Q: The target is an anti-sigma factor antagonist from Pseudomonadota: MNLELETRNDVLILRLTGRLDSSSSPELERMVNEQLGAGTQRLVFDFSALDYISSAGLRVILLAGKKLRASKGKLVLVGLRDMVREVFEMSGFLTLFAVADTVDEGLAKV

The starting minibinder is: SLEAIIRLTKRDIKRDKEEIEYLKDQKKQVKEQIKKVKASPDAKEELSKIYLRALKAQLKWIKRRLKEVKKFLKINKANLKEFKELLAQ

Predicted complex (target, then binder):
Amino acid sequence: MNLELETRNDVLILRLTGRLDSSSSPELERMVNEQLGAGTQRLVFDFSALDYISSAGLRVILLAGKKLRASKGKLVLVGLRDMVREVFEMSGFLTLFAVADTVDEGLAKV
Amino acid sequence: SLEAIIRLTKRDIKRDKEEIEYLKDQKKQVKEQIKKVKASPDAKEELSKIYLRALKAQLKWIKRRLKEVKKFLKINKANLKEFKELLAQ
């Protein structure tokens, strides 16, 4: 899994490539916790290059959302497709977060 | 060439076997997580119910993908046998 960071106008964009599973989730979790601890209030997850998400990955996304809600921050999920979209849609996960098809659309929602 | 086709087929068989093992491990992990969520004191909370549905969706997808990759493996093994027999002529 590859994790890329970008900041635009105080919005942190995390781009995920490959598979988010128990072997790759610790890197994402550390990054999210560091950024939220440093005061990040607006976060975009870009899933457009992510092919698979496991229980470990789902937990990281859910906990990030919970932390941002507690601090009155914003979280947007961008670029959901294939298996990842199916899991998020079937679960009701998308009722918890704003969703967009592209990063530019997601930036308008944070 | 037939030798190149054989090499590509062997590569695909290896990839299929590795994917099957990965998916079997993922299946085991998600089943354990489902048990843990169902047994947790928070099992009735809305966030836990959403998470549990996500885990069940992941499991369903894994089962479908396992069937698909096992089918590819069977086909690739049969093709490899045929290509090797052709090369030996």
């Amino acid at each position: 899994m590859n994790l890329e960071l970008e900041t635009r106008n105080d919005v942190l964009i995390l781009r995920l490539t490959g598979r988010l599973d128990s072997s790759s989730s610790p890197e994402l979790e550390r990054m999210v916790n560091e950024q939220l601890g440093a005061g990040t209030q607006r976060l975009v997850f870009d899933f457009s290059a992510l092919d698979y998400i496991s229980s470990a990955g789902l937990r990281v996304i859910l906990l990030a959302g919970k932390k941002l809600r507690a601090s009155k921050g914003k979280l947007v999920l961008v670029g959901l497709r294939d298996m990842v979209r199916e899991v998020f849609e079937m679960s009701g996960f998308l009722t918890l977060f704003a969703v967009a098809d592209t990063v530019d659309e997601g930036l308008a929602k944070v | 060439s037939l030798e190149a086709i054989i090499r590509l087929t062997k590569r695909d068989i290896k990839r299929d076997k590795e994917e099957i093992e990965y998916l079997k491990d993922q299946k085991k992990q998600v089943k354990e997580q489902i048990k843990k969520v169902k047994a947790s004191p928070d099992a009735k909370e809305e966030l836990s119910k959403i998470y549990l549905r996500a885990l069940k969706a992941q499991l369903k997808w894994i089962k479908r993908r396992l069937k698909e990759v096992k089918k590819f493996l069977k086909i690739n093994k049969a093709n490899l046998k045929e290509f090797k027999e052709l090369l030996a002529q």

Where do they meet?

A: The binder's first helix lies along loops carrying the target's Arg19, Asp21 and Tyr52. Its second covers a largely hydrophobic patch that includes the target's Leu58, Leu62, Val87 and Phe93. All structures and binding effects here are computed estimates, still to be checked by experiment. Each trial alters the parent, the best binder so far.

Q: What does Y51H do in the first trial?

A: Predicted binding is much weaker. The binder's Tyr51, in the second helix, hydrogen-bonds to the backbone of the target's Ser55 and rests against Leu58. Histidine is shorter and more polar, so it probably cannot do both jobs, and no reliable binding pose emerges. Tyrosine stays.

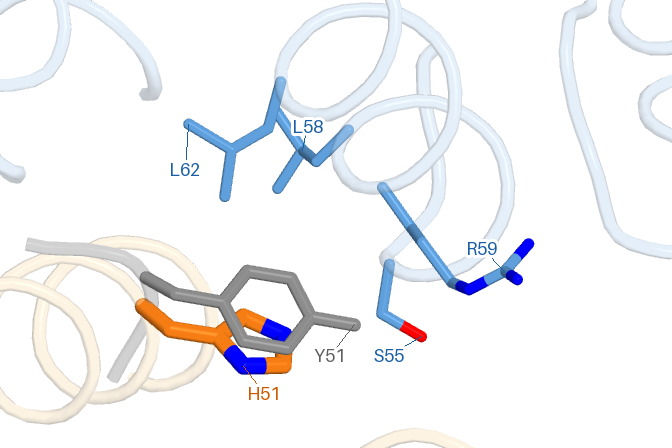
Y51H near the target's Ser55 and Leu58, with the old side chain gray, the new one orange and target residues blue. Dashes in these pictures mark polar contacts in a single prediction; the text follows the consensus of the predictions, so the two can differ.

Q: And Q58K, further along that helix?

A: It is expected to hurt badly. The binder's Gln58 hydrogen-bonds to the target's Tyr52 and Ser55 backbone, and touches Ser54 and Met83. Lysine leaves the pose uncertain, perhaps because a long, charged side chain is hard to accommodate among these uncharged neighbors. The parent is unchanged.

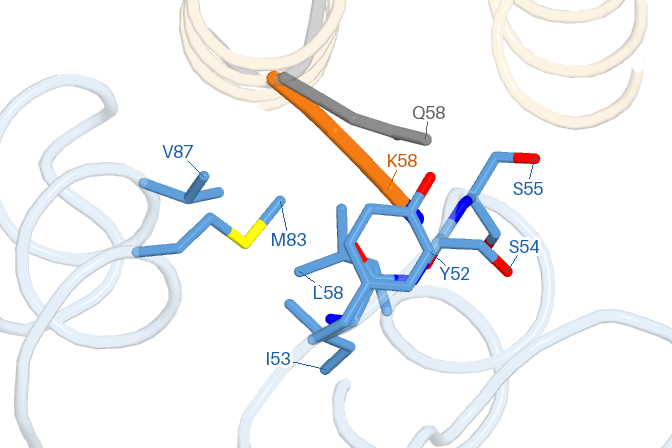
Q58K overlaid on the parent's pose, near the target's Tyr52, Ser55 and Met83.

Q: How does Y22F+N79D fare?

A: It ranks higher and becomes the parent. In the first helix, Phe22 keeps tyrosine's ring contacts with the target's Arg19 and Tyr52 but gives up the hydrogen bond to Asp21. The binder's Gln58 gains a bond to the target's Ile53 backbone. Position 79 has no lasting target contact before or after, yet neither replacement can be credited alone.

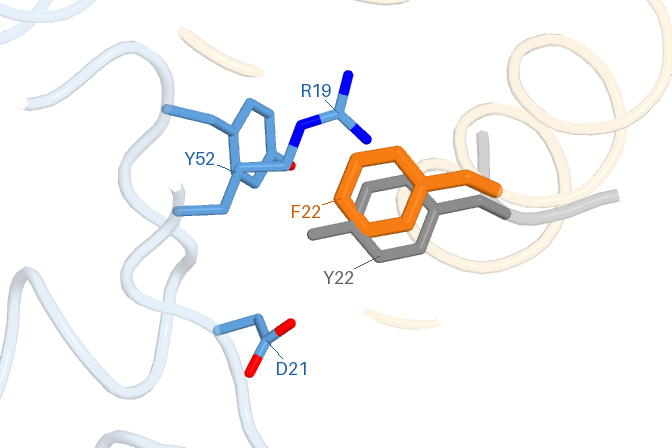
Y22F beside the target's Arg19, Asp21 and Tyr52.

Q: What about L55I?

A: Predicted binding is about the same, so the parent keeps leucine. Both similarly sized hydrophobic side chains sit against the target's Ser55. Other shifts may cancel out: the binder's Gln29 gains a hydrogen bond to the target's Ser22, for instance, while its Gln58 loses the one to Ile53.

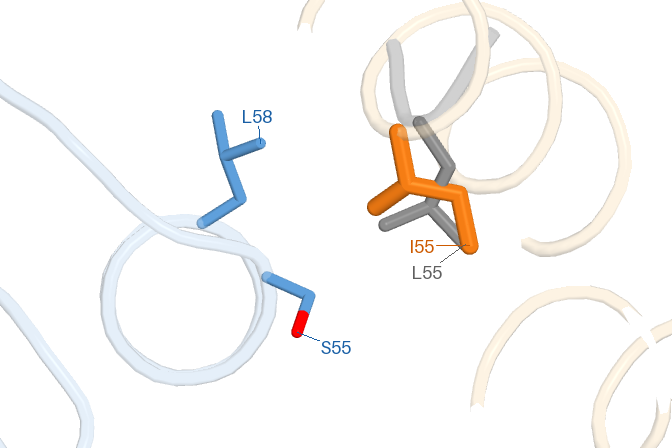
L55I next to the target's Ser55 and Leu58.

Q: Suppose the first helix takes E19A+Q26S?

A: That is expected to be a weaker binder, and it is set aside. Alanine cannot form the salt bridge that the binder's Glu19 makes with the target's Arg19. Ser26 still hydrogen-bonds to the target's Tyr52 but lacks glutamine's broader contact with it. The second helix also loses contacts with the target's Leu58 and Met83. Either replacement could be responsible.

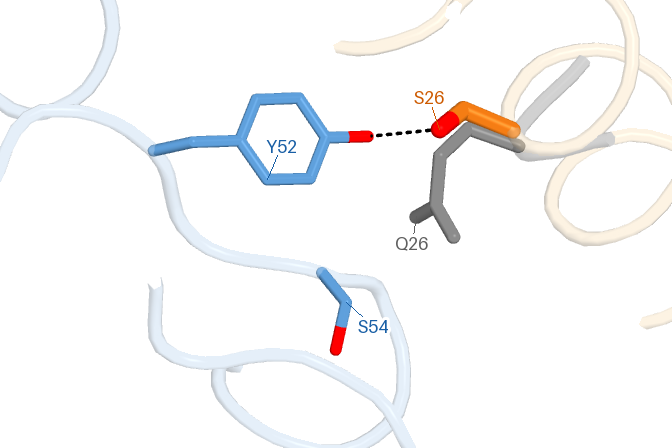
Q26S with the target's Tyr52 and Ser54.

Q: And E19L+R64Y?

A: The pair is predicted to destabilize the complex and is dropped. Leu19 only grazes the target's Arg19, while Tyr64, in the second helix, finds no stable contact where arginine pairs with the target's Glu86. The binder's Ala54 also slips off the target's Leu58. Losing the salt bridges is a plausible cause, since neither newcomer carries a charge.

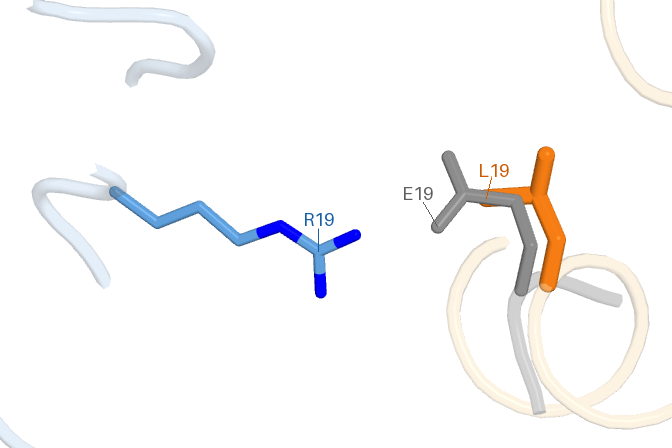
E19L opposite the target's Arg19.

Q: What happens with F22I+I62M?

A: It ranks far lower, so the parent stands. The binder's Phe22 lays a flat ring against the target's Arg19 and Tyr52, which branched isoleucine may imitate poorly. The binder's Ile62 only brushes that tyrosine. The variant has no dependable pose, so the blame cannot be divided.

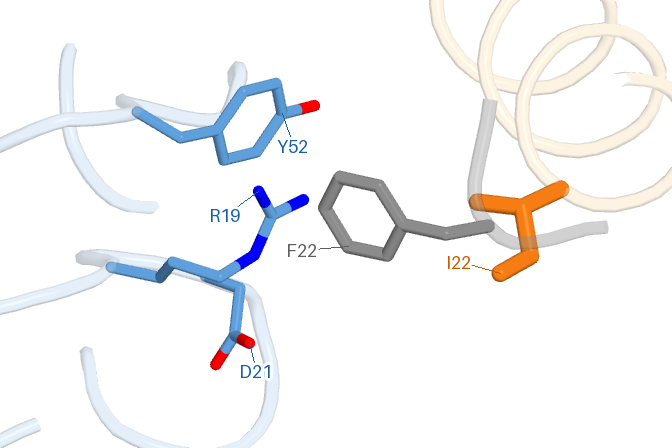
F22I among the target's Arg19, Asp21 and Tyr52.

Q: How about L47M+K49Q, early in the second helix?

A: This is expected to help, and both are carried forward. Leu47 contacts the target's Leu62 and Lys66, whereas Met47 contacts Lys66 and Phe93. Flexible methionine may fit this end of the hydrophobic patch better. The binder's Glu46 also gains a salt bridge to the target's Arg69. Position 49 makes no steady contact either way, though its lost positive charge could contribute.

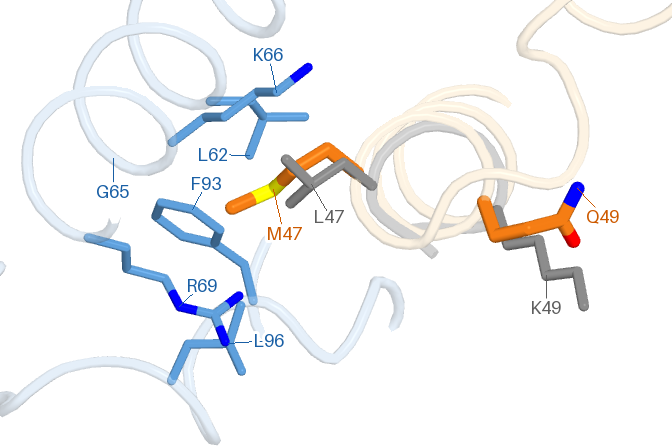
L47M+K49Q near the target's Leu62, Lys66, Arg69 and Phe93.

Q: What comes of F22M+E46D?

A: Predicted binding is far weaker, and neither is kept. Methionine removes the ring facing the target's Arg19 and Tyr52. Aspartate retains the charge of the binder's Glu46 but may be too short to reach the target's Arg69. With no credible pose, both explanations are tentative.

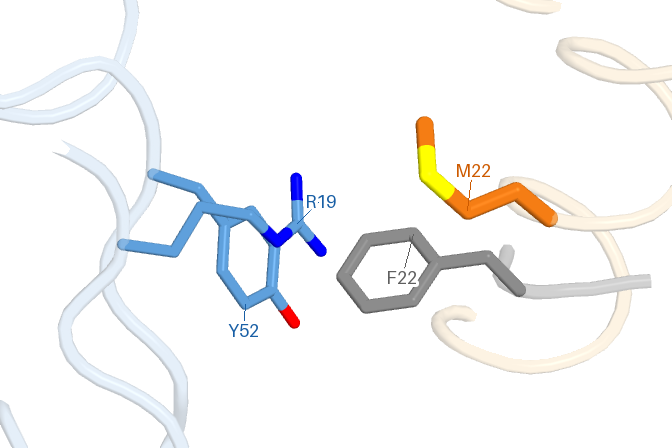
F22M alongside the target's Arg19 and Tyr52.

Q: And E46Q+A54R?

A: It is predicted to destabilize the complex severely and is discarded. Gln46 lacks the charge that pairs with the target's Arg69. The binder's Ala54 sits against the target's Leu58, where a bulky, charged arginine would probably crowd the hydrophobic surface. No pose is convincing enough to confirm this.

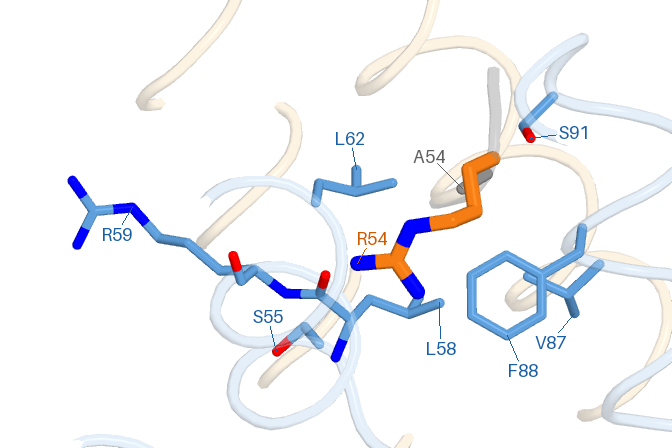
A54R overlaid on the parent's pose, near the target's Leu58, Val87 and Ser91.

Q: Where does I50E+R53E land?

A: It ranks far below the parent, which stays. The binder's Ile50 nestles among the target's Leu62, Ser91, Phe93 and Leu96, a mostly nonpolar setting where burying a charge should be costly. The binder's Arg53 hydrogen-bonds to the target's Ser91 backbone, and glutamate cannot serve as a donor in its place. The variant settles into no clear pose.

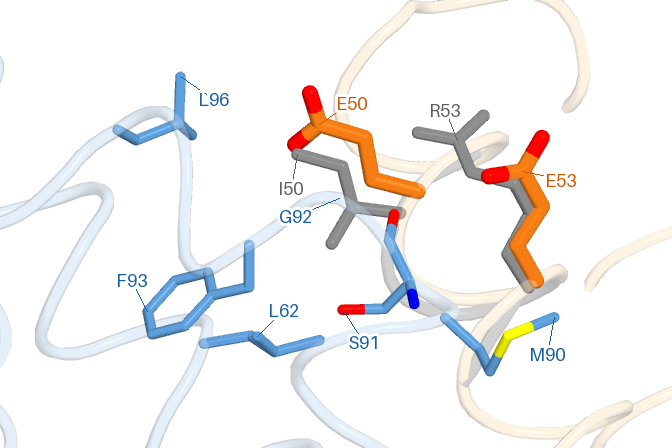
I50E+R53E overlaid on the parent's pose, by the target's Leu62, Ser91, Phe93 and Leu96.

Q: What does Q58S do?

A: It is expected to be a stronger binder and takes over as parent. Gln58's hydrogen bonds to the target's Tyr52 and Ile53 backbone disappear, and serine only skims Tyr52, Ile53, Met83 and Val87. The contacts do not explain the gain. A small side chain may let the helix seat more comfortably, which would also fit the lysine result.

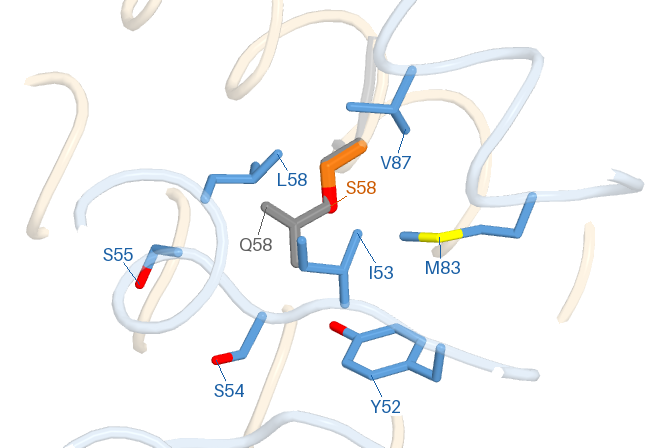
Q58S amid the target's Tyr52, Ile53, Met83 and Val87.

Q: And F22Y+S58I from there?

A: Predicted binding is weaker, so Phe22 and Ser58 remain. Tyr22 keeps the ring contacts and restores the hydrogen bond to the target's Asp21. Ile58 presses against the target's Ser54, Leu58, Met83 and Val87. Added contact evidently need not help. Crowding at position 58 is possible, though this trial does not isolate it.

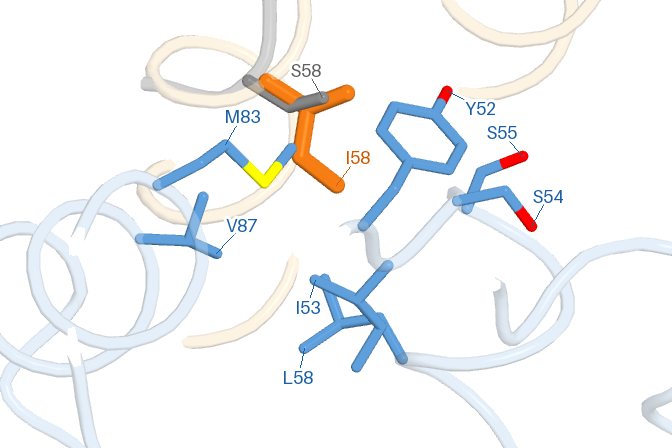
S58I amid the target's Ser54, Leu58, Met83 and Val87.

Q: What is the effect of I50S+L55Y?

A: The combination is expected to hurt greatly and is not adopted. Small, polar serine would likely leave a gap beside the target's Leu62, Phe93 and Leu96, while tyrosine adds bulk where the binder's Leu55 meets the target's Ser55. The pose is too uncertain to separate these effects.

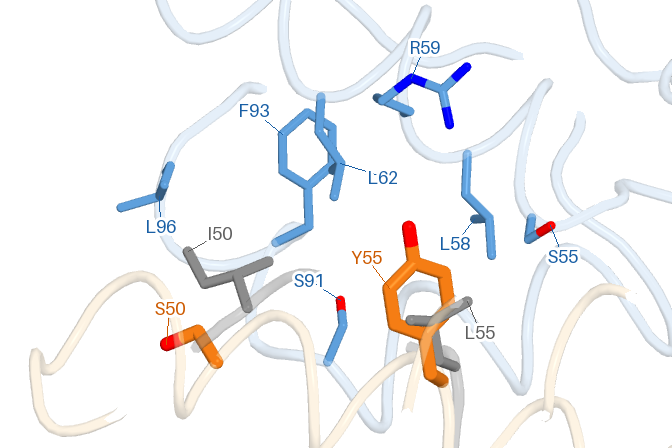
I50S+L55Y overlaid on the parent's pose, near the target's Ser55, Leu62, Phe93 and Leu96.

Q: What about I50L+W61L?

A: It ranks much lower, leaving the parent in place. Leu50 keeps the target's Leu62 and Phe93 but trades Ser91 and Leu96 for Gly92. The binder's Trp61 lies against the target's Tyr52 and Met83, whereas Leu61 meets Glu86, Val87 and Met90. The binder's Ala57 also loses the target's Val87. The helix seems to shift, suggesting that shape matters as well as hydrophobicity.

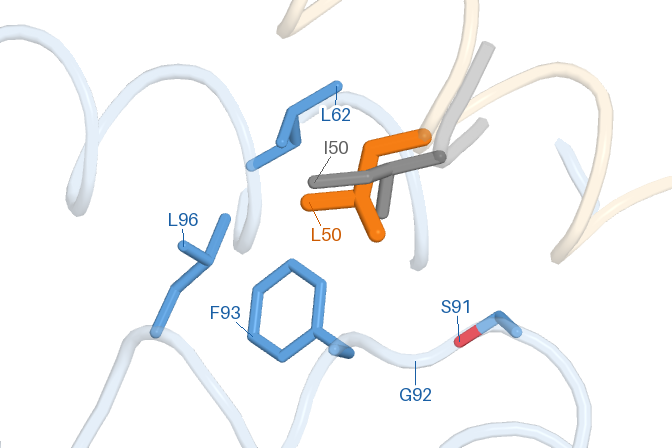
I50L with the target's Leu62, Gly92, Phe93 and Leu96.

Q: How does F22Y+A54G compare?

A: It is expected to make little difference, and the parent is retained. Tyr22 again hydrogen-bonds to the target's Asp21. Gly54 has only faint contact with the target's Leu58, Val87 and Ser91, and the binder's Ala57 loses Val87. Unless their effects cancel, both replacements are tolerated, which points toward Ile58 as the liability in F22Y+S58I.

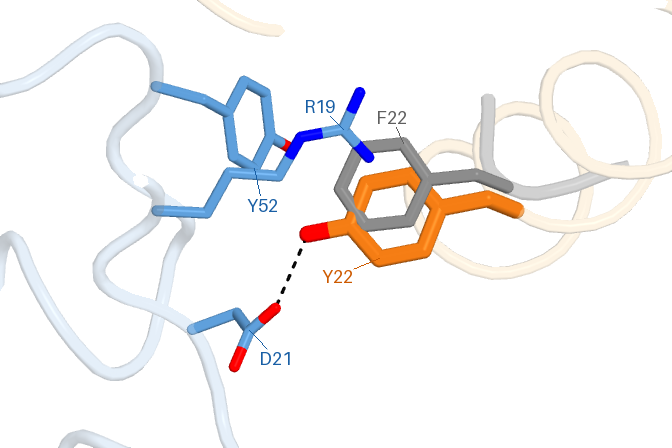
F22Y facing the target's Arg19, Asp21 and Tyr52.

Q: And I50L+L55F?

A: This is predicted to destabilize the complex, so it is passed over. Leu50 again misses the target's Leu96. Phe55 spreads from the target's Ser55 onto Leu58 and Arg59, and the binder's Gln33 gains a hydrogen bond to that arginine. But the binder's Tyr51 loses its hold on the target's Ser55 backbone and Leu58, and the Glu46 salt bridge breaks. The new ring may be displacing Tyr51.

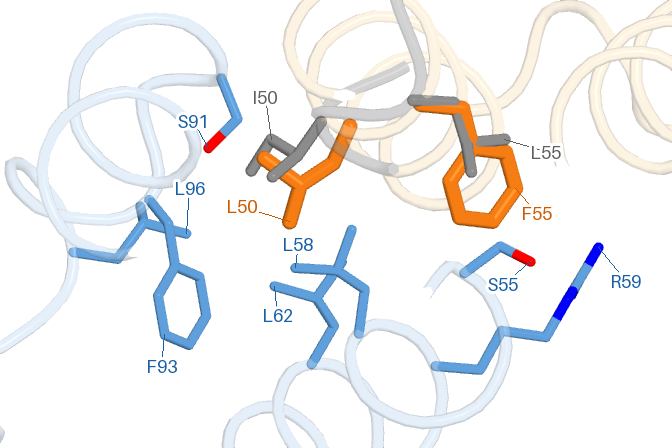
I50L+L55F near the target's Ser55, Leu58, Arg59 and Leu96.

Q: Which design is best overall?

A: The one carrying Y22F+L47M+K49Q+Q58S+N79D, which ranks far above the start and has a confidently predicted interface: SLEAIIRLTKRDIKRDKEEIEFLKDQKKQVKEQIKKVKASPDAKEEMSQIYLRALKASLKWIKRRLKEVKKFLKINKADLKEFKELLAQ

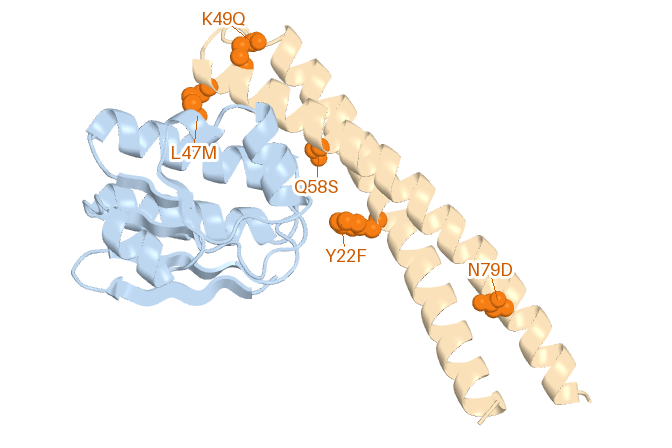
The final complex, with the target pale blue, the binder pale orange and side chains that differ from the start as orange spheres.

Q: So what does this target want from a binder?

A: The predictions favor a closely fitted second helix. The binder's Ile50 fills the patch around the target's Leu62, Phe93 and Leu96, with Met47 alongside. Its Tyr51 combines an aromatic ring with a hydrogen bond to the target's Ser55 backbone, and its Trp61 covers Tyr52 and Met83. Binder positions 54 and 58 appear to suit small side chains, and 55 takes leucine or isoleucine.

On the first helix, they favor phenylalanine or tyrosine at 22 and Gln26 against the target's Tyr52. They also favor keeping the binder's Glu19, Glu46 and Arg64 opposite the target's Arg19, Arg69 and Glu86, and its Arg53 at the target's Ser91.

The predictions argue against histidine at 51, lysine at 58, charge at 50 or 54, reshaping Ile50 or Trp61, and large rings at 55. Only the preferences at 51 and 58, and the tolerance of isoleucine at 55, rest on single replacements; the others are inferred from paired ones.